# Fitting a nanobody to a Bacillota N-acetyltransferase

The starting design is a 121-residue nanobody (VHH) that rests against an N-acetyltransferase from Bacillota, mainly through its CDR3 loop. No binder here has been made or tested; all structures and binding effects are predictions.

Target sequence: MEFIHEENRVYIKDEQGELLAEITFPKETDHVCIDHTWVSEKLQGQGIASKLVQEVLKQCKAENLKIRATCSYAKTWFEKHPKEQNWYL

Starting nanobody: EVQLVESGGGLVQAGGFLRLSCELRGSTFSDYTTAWFRQAPGKEREFVAGMYSSTSYAEFVKGRFTISRDNAKSTVYLQMSSLKPEDTAIYFCARGKYYFNQFDIEDLDYWGRGTQVTVSS

Backbone model:
Amino acid sequence: MEFIHEENRVYIKDEQGELLAEITFPKETDHVCIDHTWVSEKLQGQGIASKLVQEVLKQCKAENLKIRATCSYAKTWFEKHPKEQNWYL
Amino acid sequence: EVQLVESGGGLVQAGGFLRLSCELRGSTFSDYTTAWFRQAPGKEREFVAGMYSSTSYAEFVKGRFTISRDNAKSTVYLQMSSLKPEDTAIYFCARGKYYFNQFDIEDLDYWGRGTQVTVSS
Repeated sequence: MEFIHEENRVYIKDEQGELLAEITFPKETDHVCIDHTWVSEKLQGQGIASKLVQEVLKQCKAENLKIRATCSYAKTWFEKHPKEQNWYL
Repeated sequence: EVQLVESGGGLVQAGGFLRLSCELRGSTFSDYTTAWFRQAPGKEREFVAGMYSSTSYAEFVKGRFTISRDNAKSTVYLQMSSLKPEDTAIYFCARGKYYFNQFDIEDLDYWGRGTQVTVSS
């Protein structure tokens, strides 16, 4: 399964080009804000939502950007991963 | 302590139907994220159906299974119809502490012990 990276979005498409999952994280001043996380029914139960947050974290670490979140999944993800708290606002 | 108790499994012929129940014990029932998973011998646990503000179904059960709940009875149901031998598995209900429409194993904090469904041809 292949993640497609854009400046403020990571997503997955199937072979027909249909969107299967995405996370958006608009840039604000000196950090990003994860504002949307979505996984289609086809990918439920496969850990995809967590992998999307991890891809954002990897990209932000490479760019030395901190992360805040307004979407509930991402907020909960950082609560459950205390070792990544120094990257979370 | 939160307990999830599944029931309603059994032996059924192909084309038949069953209704699985998952009763919450030890806590006040609320609109938690809830899901059904299944595990056939030698396979990993796989998503079947999930519910929070909306319902989601694995492709292999779409149109055949329905997840629902009865808040007065603190019970979640899986109505299964048009059963096939490949539906044979232990069925688990699960519940998360958090409220979102993603149904991953790592996000489901409470699990029942499972109920066996066996579909004969």

Residues are numbered sequentially along each chain, not by an antibody scheme. CDR3 spans the target's Gln44 to Gly47 loop, a strand carrying Thr37 to Val39, and helical surfaces around Ser50 and from Ser72 to Lys80. The nanobody's framework also leans on that loop and, with CDR2, meets the target's Glu41.

Each step mutates the baseline, meaning the best design so far, and is compared with it.

## The middle of CDR3

Step 1 changes Gln102 to His. The glutamine hydrogen-bonds to the target's Thr37 backbone and lies against Val39, Ala49 and Tyr73. The sequence containing His102 is predicted to bind more loosely, so Gln stays. The histidine keeps only Ala49 and Tyr73, and the nanobody's Asp107 loses its salt bridge to the target's Lys80. In this setting, the ring seems less able than the flexible amide to reach the strand.

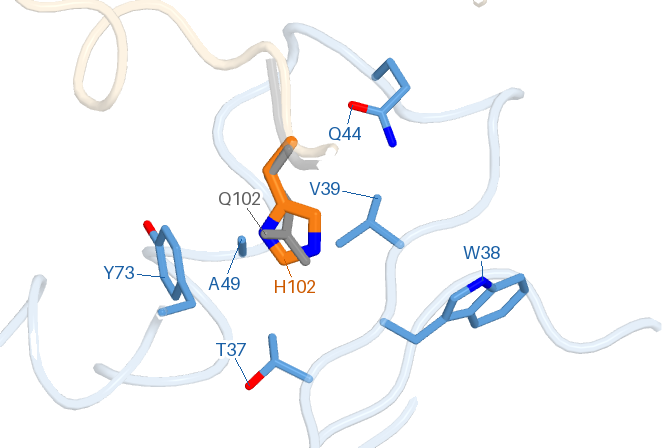
Gln102 to His near the target's Thr37, Val39, Ala49 and Tyr73, with the old side chain gray, the new one orange and target residues blue. In every panel, a dashed line is a polar contact in that particular model; the text counts only contacts that most of the models share.

Step 2 changes Tyr99, which only grazes the target's Ser72, to Asn. With this mutation, affinity is expected to rise, and Asn99 joins the baseline. It too only grazes Ser72, so the contacts do not explain the gain. A small polar residue may suit the loop better than a large ring with little to rest on.

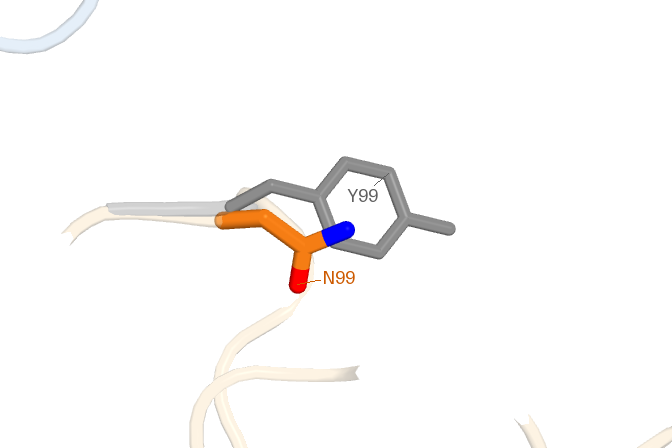
Tyr99 to Asn, with no target residue close enough to draw.

Step 3 changes Asn99, with its light touch on Ser72, to Asp. The variant shows poorer predicted binding and is set aside. The touch remains and the nanobody's Phe100 gains contact with Ser72, but its Tyr98 leaves the target's Thr76 and Lys80. Since Asp and Asn are nearly the same shape, the added charge probably unsettles the neighboring residues.

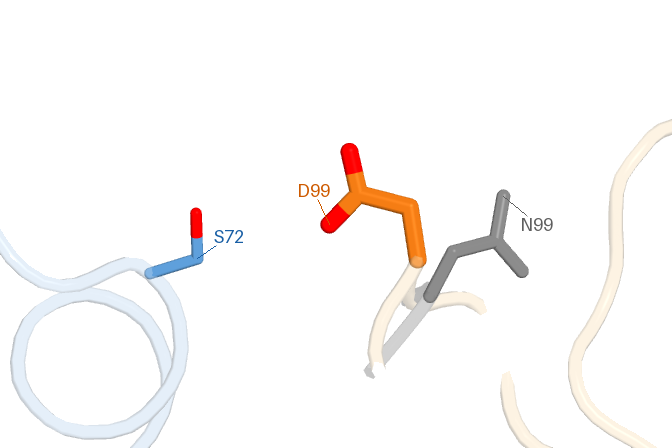
Asn99 to Asp beside the target's Ser72.

## Along the target's glycine-rich loop

Step 4 changes Asp104 to Val. The aspartate nestles against the target's Gly45 and Gly47 and hydrogen-bonds to the backbone of Gly45, Gln46 and Gly47. Placed in the baseline, Val shifts predicted binding sharply for the worse and is dropped. No reliable pose emerges. Backbone NH groups just ahead of a helix often welcome a carboxylate, and valine has nothing to bond with them, which is the likely cause.

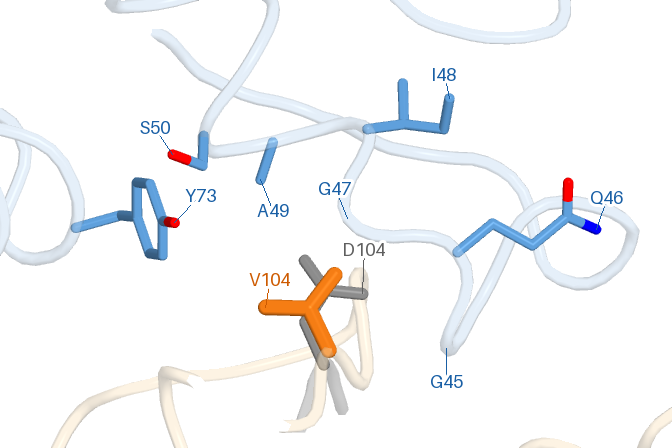
Asp104 to Val, laid onto the earlier design's pose, by the target's Gly45 to Ser50 and Tyr73.

Step 5 changes Asn101, which makes a backbone hydrogen bond with the target's Gln44, to Asp. The predicted outcome is a gain of affinity, and Asp101 is carried forward. The same bond persists, so no new contact accounts for the result. The charge may help the loop hold its shape or improve longer-range electrostatics.

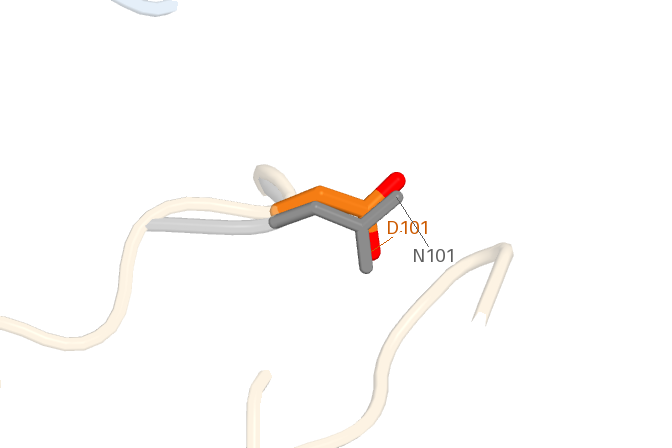
Asn101 to Asp, with no target residue near enough to show.

## The helix face at Thr76 and Lys80

Step 6 changes Tyr98, whose ring lies on the target's Thr76 and Lys80, to Glu. Against the baseline, the variant is computed to bind more weakly, so Tyr remains. Glu98 still touches Thr76 but brings its negative charge close to the target's Glu79. The nanobody's Gln102 trades its Thr37 bond for contact with Val39, and the Asp107 salt bridge breaks. Repulsion and the missing ring probably both contribute.

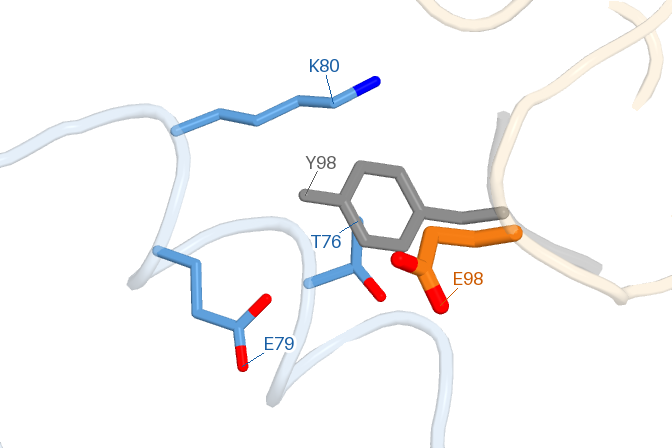
Tyr98 to Glu facing the target's Thr76, Glu79 and Lys80.

Step 7 changes the same Tyr98, still on Thr76 and Lys80, to Leu. The sequence containing Leu98 is also predicted to bind more loosely and is not kept. Leucine only brushes Thr76, and the neighboring Phe100 loses its own contact with that residue. Being hydrophobic is apparently not enough: the position seems to need the reach and flat face of the ring.

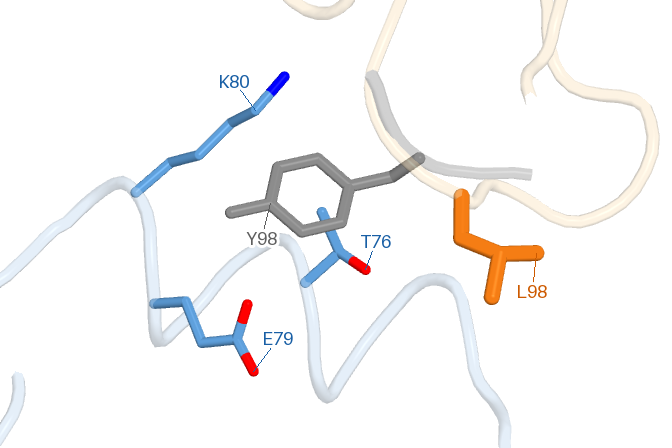
Tyr98 to Leu facing the target's Thr76, Glu79 and Lys80.

## CDR2 and the target's Glu41

Step 8 changes Tyr57, which makes a backbone hydrogen bond with the target's Glu41, to Trp. Should the binder carry Trp57, its affinity is expected to fall, so the baseline stands. The tryptophan makes no lasting target contact. The nanobody's Ser56 and Lys62 lose Glu41, the latter giving up a salt bridge, and Phe47 leaves Gly45. Its Phe60 now meets Glu41 and Gln102 meets Val39. Even a backbone bond can depend on the side chain, here probably because the bulkier ring shifts this edge of the interface.

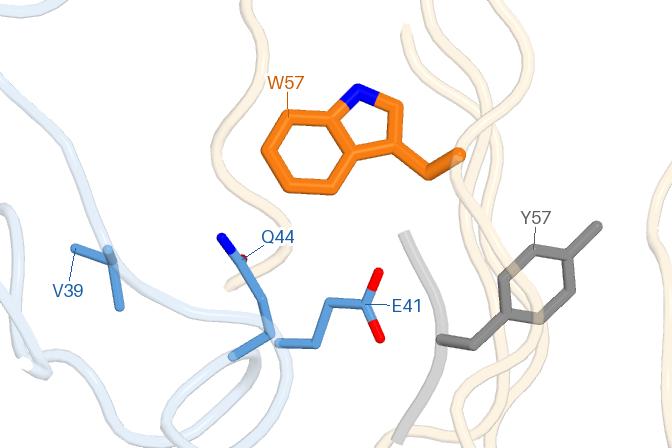
Tyr57 to Trp, with the old binder laid onto the new pose, near the target's Val39, Glu41 and Gln44.

## Around the target's Tyr73

Step 9 changes Asp107 to Glu. The aspartate rests on the target's Tyr73, hydrogen-bonds to it and forms a salt bridge with Lys80. The Glu107 variant shows much poorer predicted binding and is discarded. It keeps all those interactions, while the nanobody's Glu106 gains a backbone hydrogen bond with Lys80 and Gln102 loses its bond to Thr37. These shifts hardly explain so large a drop, though the extra methylene may strain the loop.

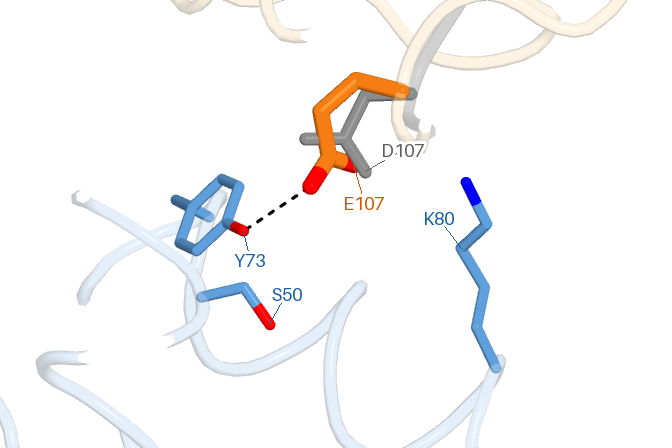
Asp107 to Glu among the target's Ser50, Tyr73 and Lys80.

Step 10 changes Phe100, which sits against the target's Tyr73 and Thr76, to Arg. In the baseline, this mutation moves predicted binding far in the unfavorable direction, and Phe is retained. The variant has no trustworthy pose. A flexible, charged side chain is presumably a poor substitute for a ring covering a largely nonpolar patch.

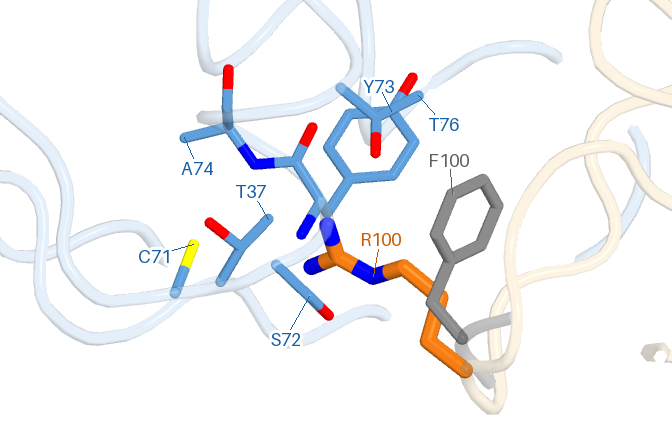
Phe100 to Arg, laid onto the earlier design's pose, near the target's Thr37, Ser72, Tyr73 and Thr76.

## Paired changes across CDR3

Step 11 changes both Asn99 and Glu106 to Tyr. The asparagine grazes the target's Ser72, and the glutamate hydrogen-bonds to Ser50. The predicted outcome is a large loss of affinity, and neither mutation is kept. No dependable pose is found. The starting design docks with Tyr99, which casts suspicion on losing the Ser50 bond or adding bulk at 106, but that mutation is never tried alone.

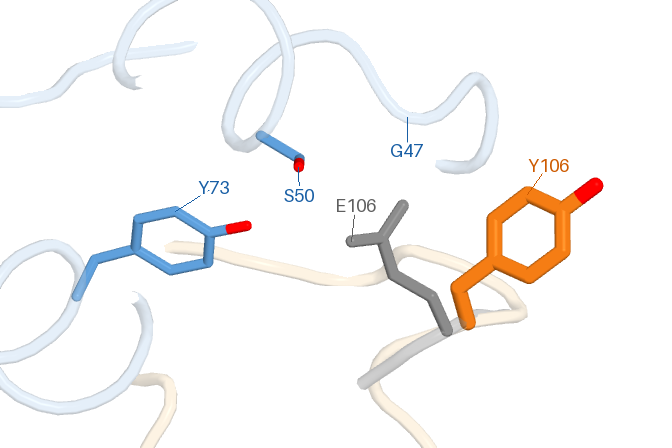
Glu106 to Tyr, laid onto the earlier design's pose, by the target's Gly47, Ser50 and Tyr73.

Step 12 changes Gly96 to Ser and Gln102 to His. The glycine has no stable target contact, while the glutamine bonds to the Thr37 backbone and touches Ala49 and Tyr73. Compared with the baseline, the variant is predicted to bind more tightly, and both mutations are adopted.

Ser96 also stays clear of the target. His102 hydrogen-bonds to Thr37 and lies against Thr37, Trp38, Val39, Ala49 and Tyr73, although Asp107 loses its salt bridge. This histidine reaches the strand, unlike the one in step 1. Ser96 may steady the loop, or Asn99 and Asp101 may have prepared it, so neither new mutation can take the credit alone.

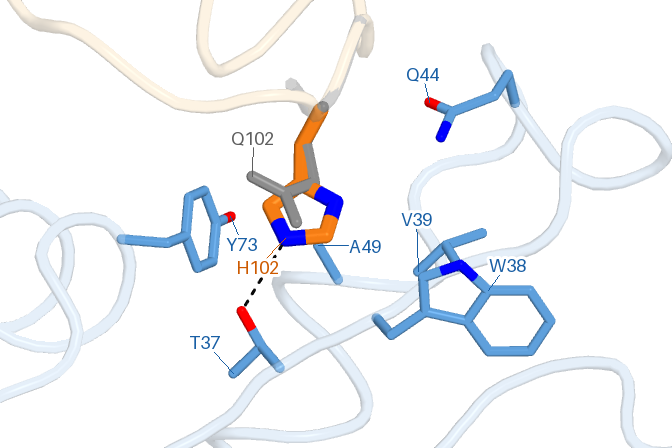
Gln102 to His among the target's Thr37, Trp38, Val39, Ala49 and Tyr73.

## Against the target's Gln44 and Gly45

Step 13 changes Phe103 to Leu. The phenylalanine rests on the target's Gln44 and makes backbone hydrogen bonds with Gln44 and Gly45. The sequence containing Leu103 is predicted to bind far more loosely and is left behind. Its placement on the target is uncertain. Leucine could make the same backbone bonds, so the ring probably helps hold the main chain in position for them.

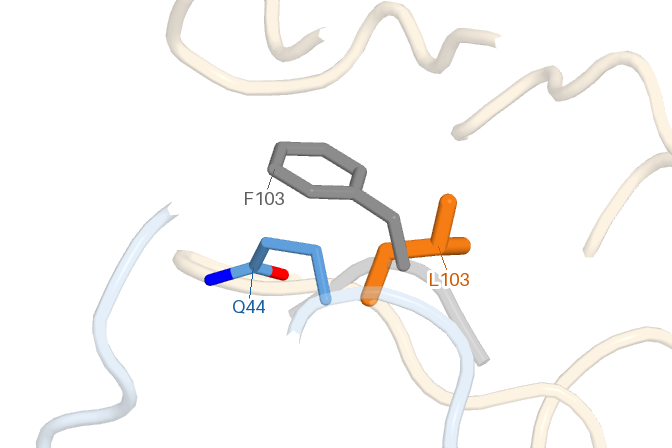
Phe103 to Leu beside the target's Gln44.

Step 14 changes Asp104, still bonded to the backbone of Gly45 through Gly47, to Ser. With Ser104, affinity is expected to fall steeply, so Asp stays. Serine touches Gly45 and bonds to Gln46 and Gly47, but the bond to Gly45 and the close fit on Gly47 are gone. The nanobody's Tyr98 also leaves Lys80. Together with the valine result, this suggests that the site needs a full carboxylate, which a neutral hydroxyl only partly imitates.

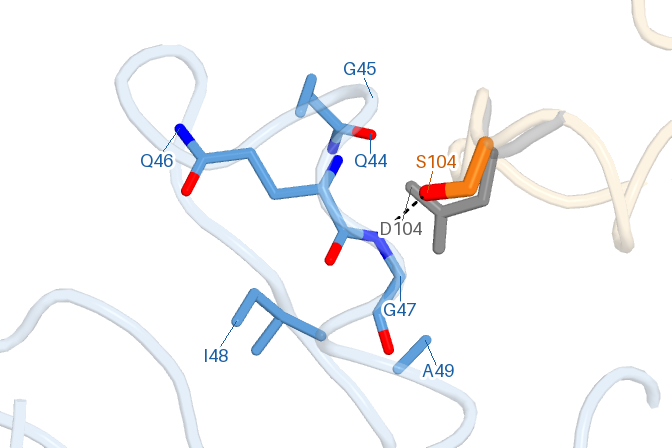
Asp104 to Ser along the target's Gln44 to Ala49.

## From the target's Ser72 to Glu79

Step 15 changes Asn99 to Leu. In the current baseline, the asparagine makes a backbone hydrogen bond with the target's Ser72. The Leu99 variant shows poorer predicted binding and is not adopted. Leucine merely skims Ser72, and the nanobody's Tyr98 loses a hydrogen bond it has acquired with Glu79, though Asp107 regains its salt bridge. With Tyr, Asp and Leu all trailing Asn, the position seems to prefer a small, polar, uncharged residue.

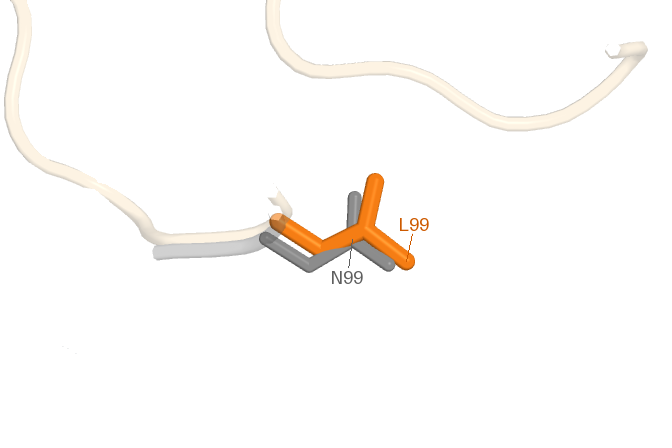
Asn99 to Leu, with no target residue within drawing range.

Step 16 changes Tyr98 to Arg. The tyrosine lies on the target's Thr76 and Lys80 and now also bonds to Glu79. Placed in the baseline, Arg shifts predicted binding strongly for the worse, and Tyr is kept. No convincing pose results. Arginine might have paired with Glu79, but it would also sit near the positive Lys80 and, like Glu and Leu, it lacks the aromatic ring this surface appears to favor.

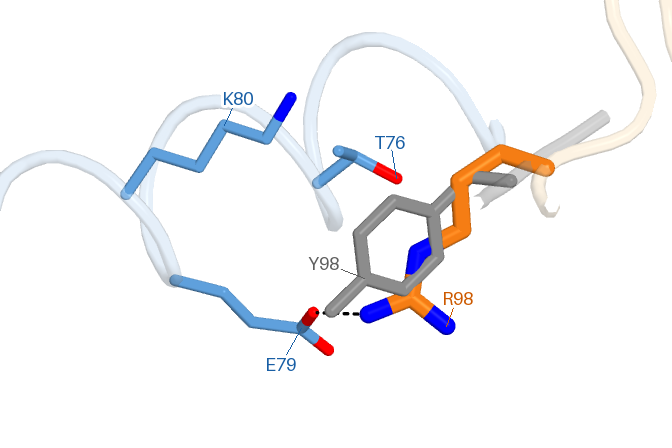
Tyr98 to Arg facing the target's Thr76, Glu79 and Lys80.

## What the target asks of a binder

The best design is the baseline from step 12, carrying Gly96 to Ser, Tyr99 to Asn, Asn101 to Asp and Gln102 to His. It is predicted to bind far better than the start, with a confidently modelled interface in which the nanobody's Asp109 supplies the salt bridge to Lys80.

Final nanobody: EVQLVESGGGLVQAGGFLRLSCELRGSTFSDYTTAWFRQAPGKEREFVAGMYSSTSYAEFVKGRFTISRDNAKSTVYLQMSSLKPEDTAIYFCARSKYNFDHFDIEDLDYWGRGTQVTVSS

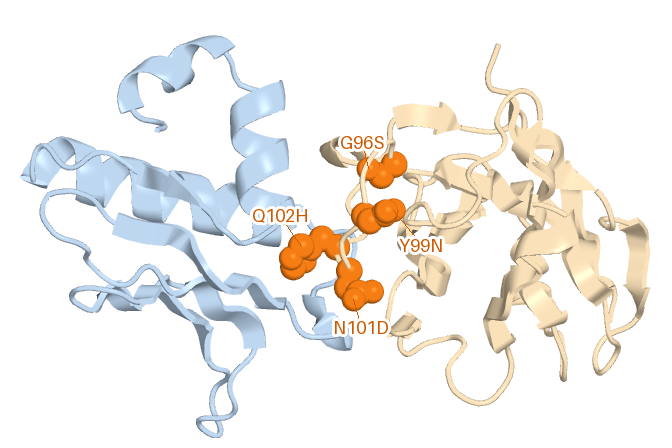
The final complex, with the target pale blue, the binder pale orange and side chains that differ from the start as orange spheres.

The predictions favor a nanobody with aromatic rings at Tyr98, on the target's Thr76 and Lys80; at Phe100, on Tyr73 and Thr76; and at Phe103, on Gln44. They favor short carboxylates at Asp104, against the Gly45 to Gly47 backbone, and at Asp107, against Tyr73. Tyr57 and Lys62 hold the target's Glu41, and Glu106 bonds to Ser50, though the value of that bond is not isolated.

Between these anchors, the predictions prefer a neutral Asn at 99 and an acidic Asp at 101. His102 fits against the Thr37 to Val39 strand, but is favored only in the company of Ser96, Asn99 and Asp101.

The changes to avoid are replacing the CDR3 rings with aliphatic or charged side chains, removing the carboxylate at 104, lengthening the one at 107 and enlarging the ring at 57. On this target, even conservative swaps at the anchors are predicted to be costly.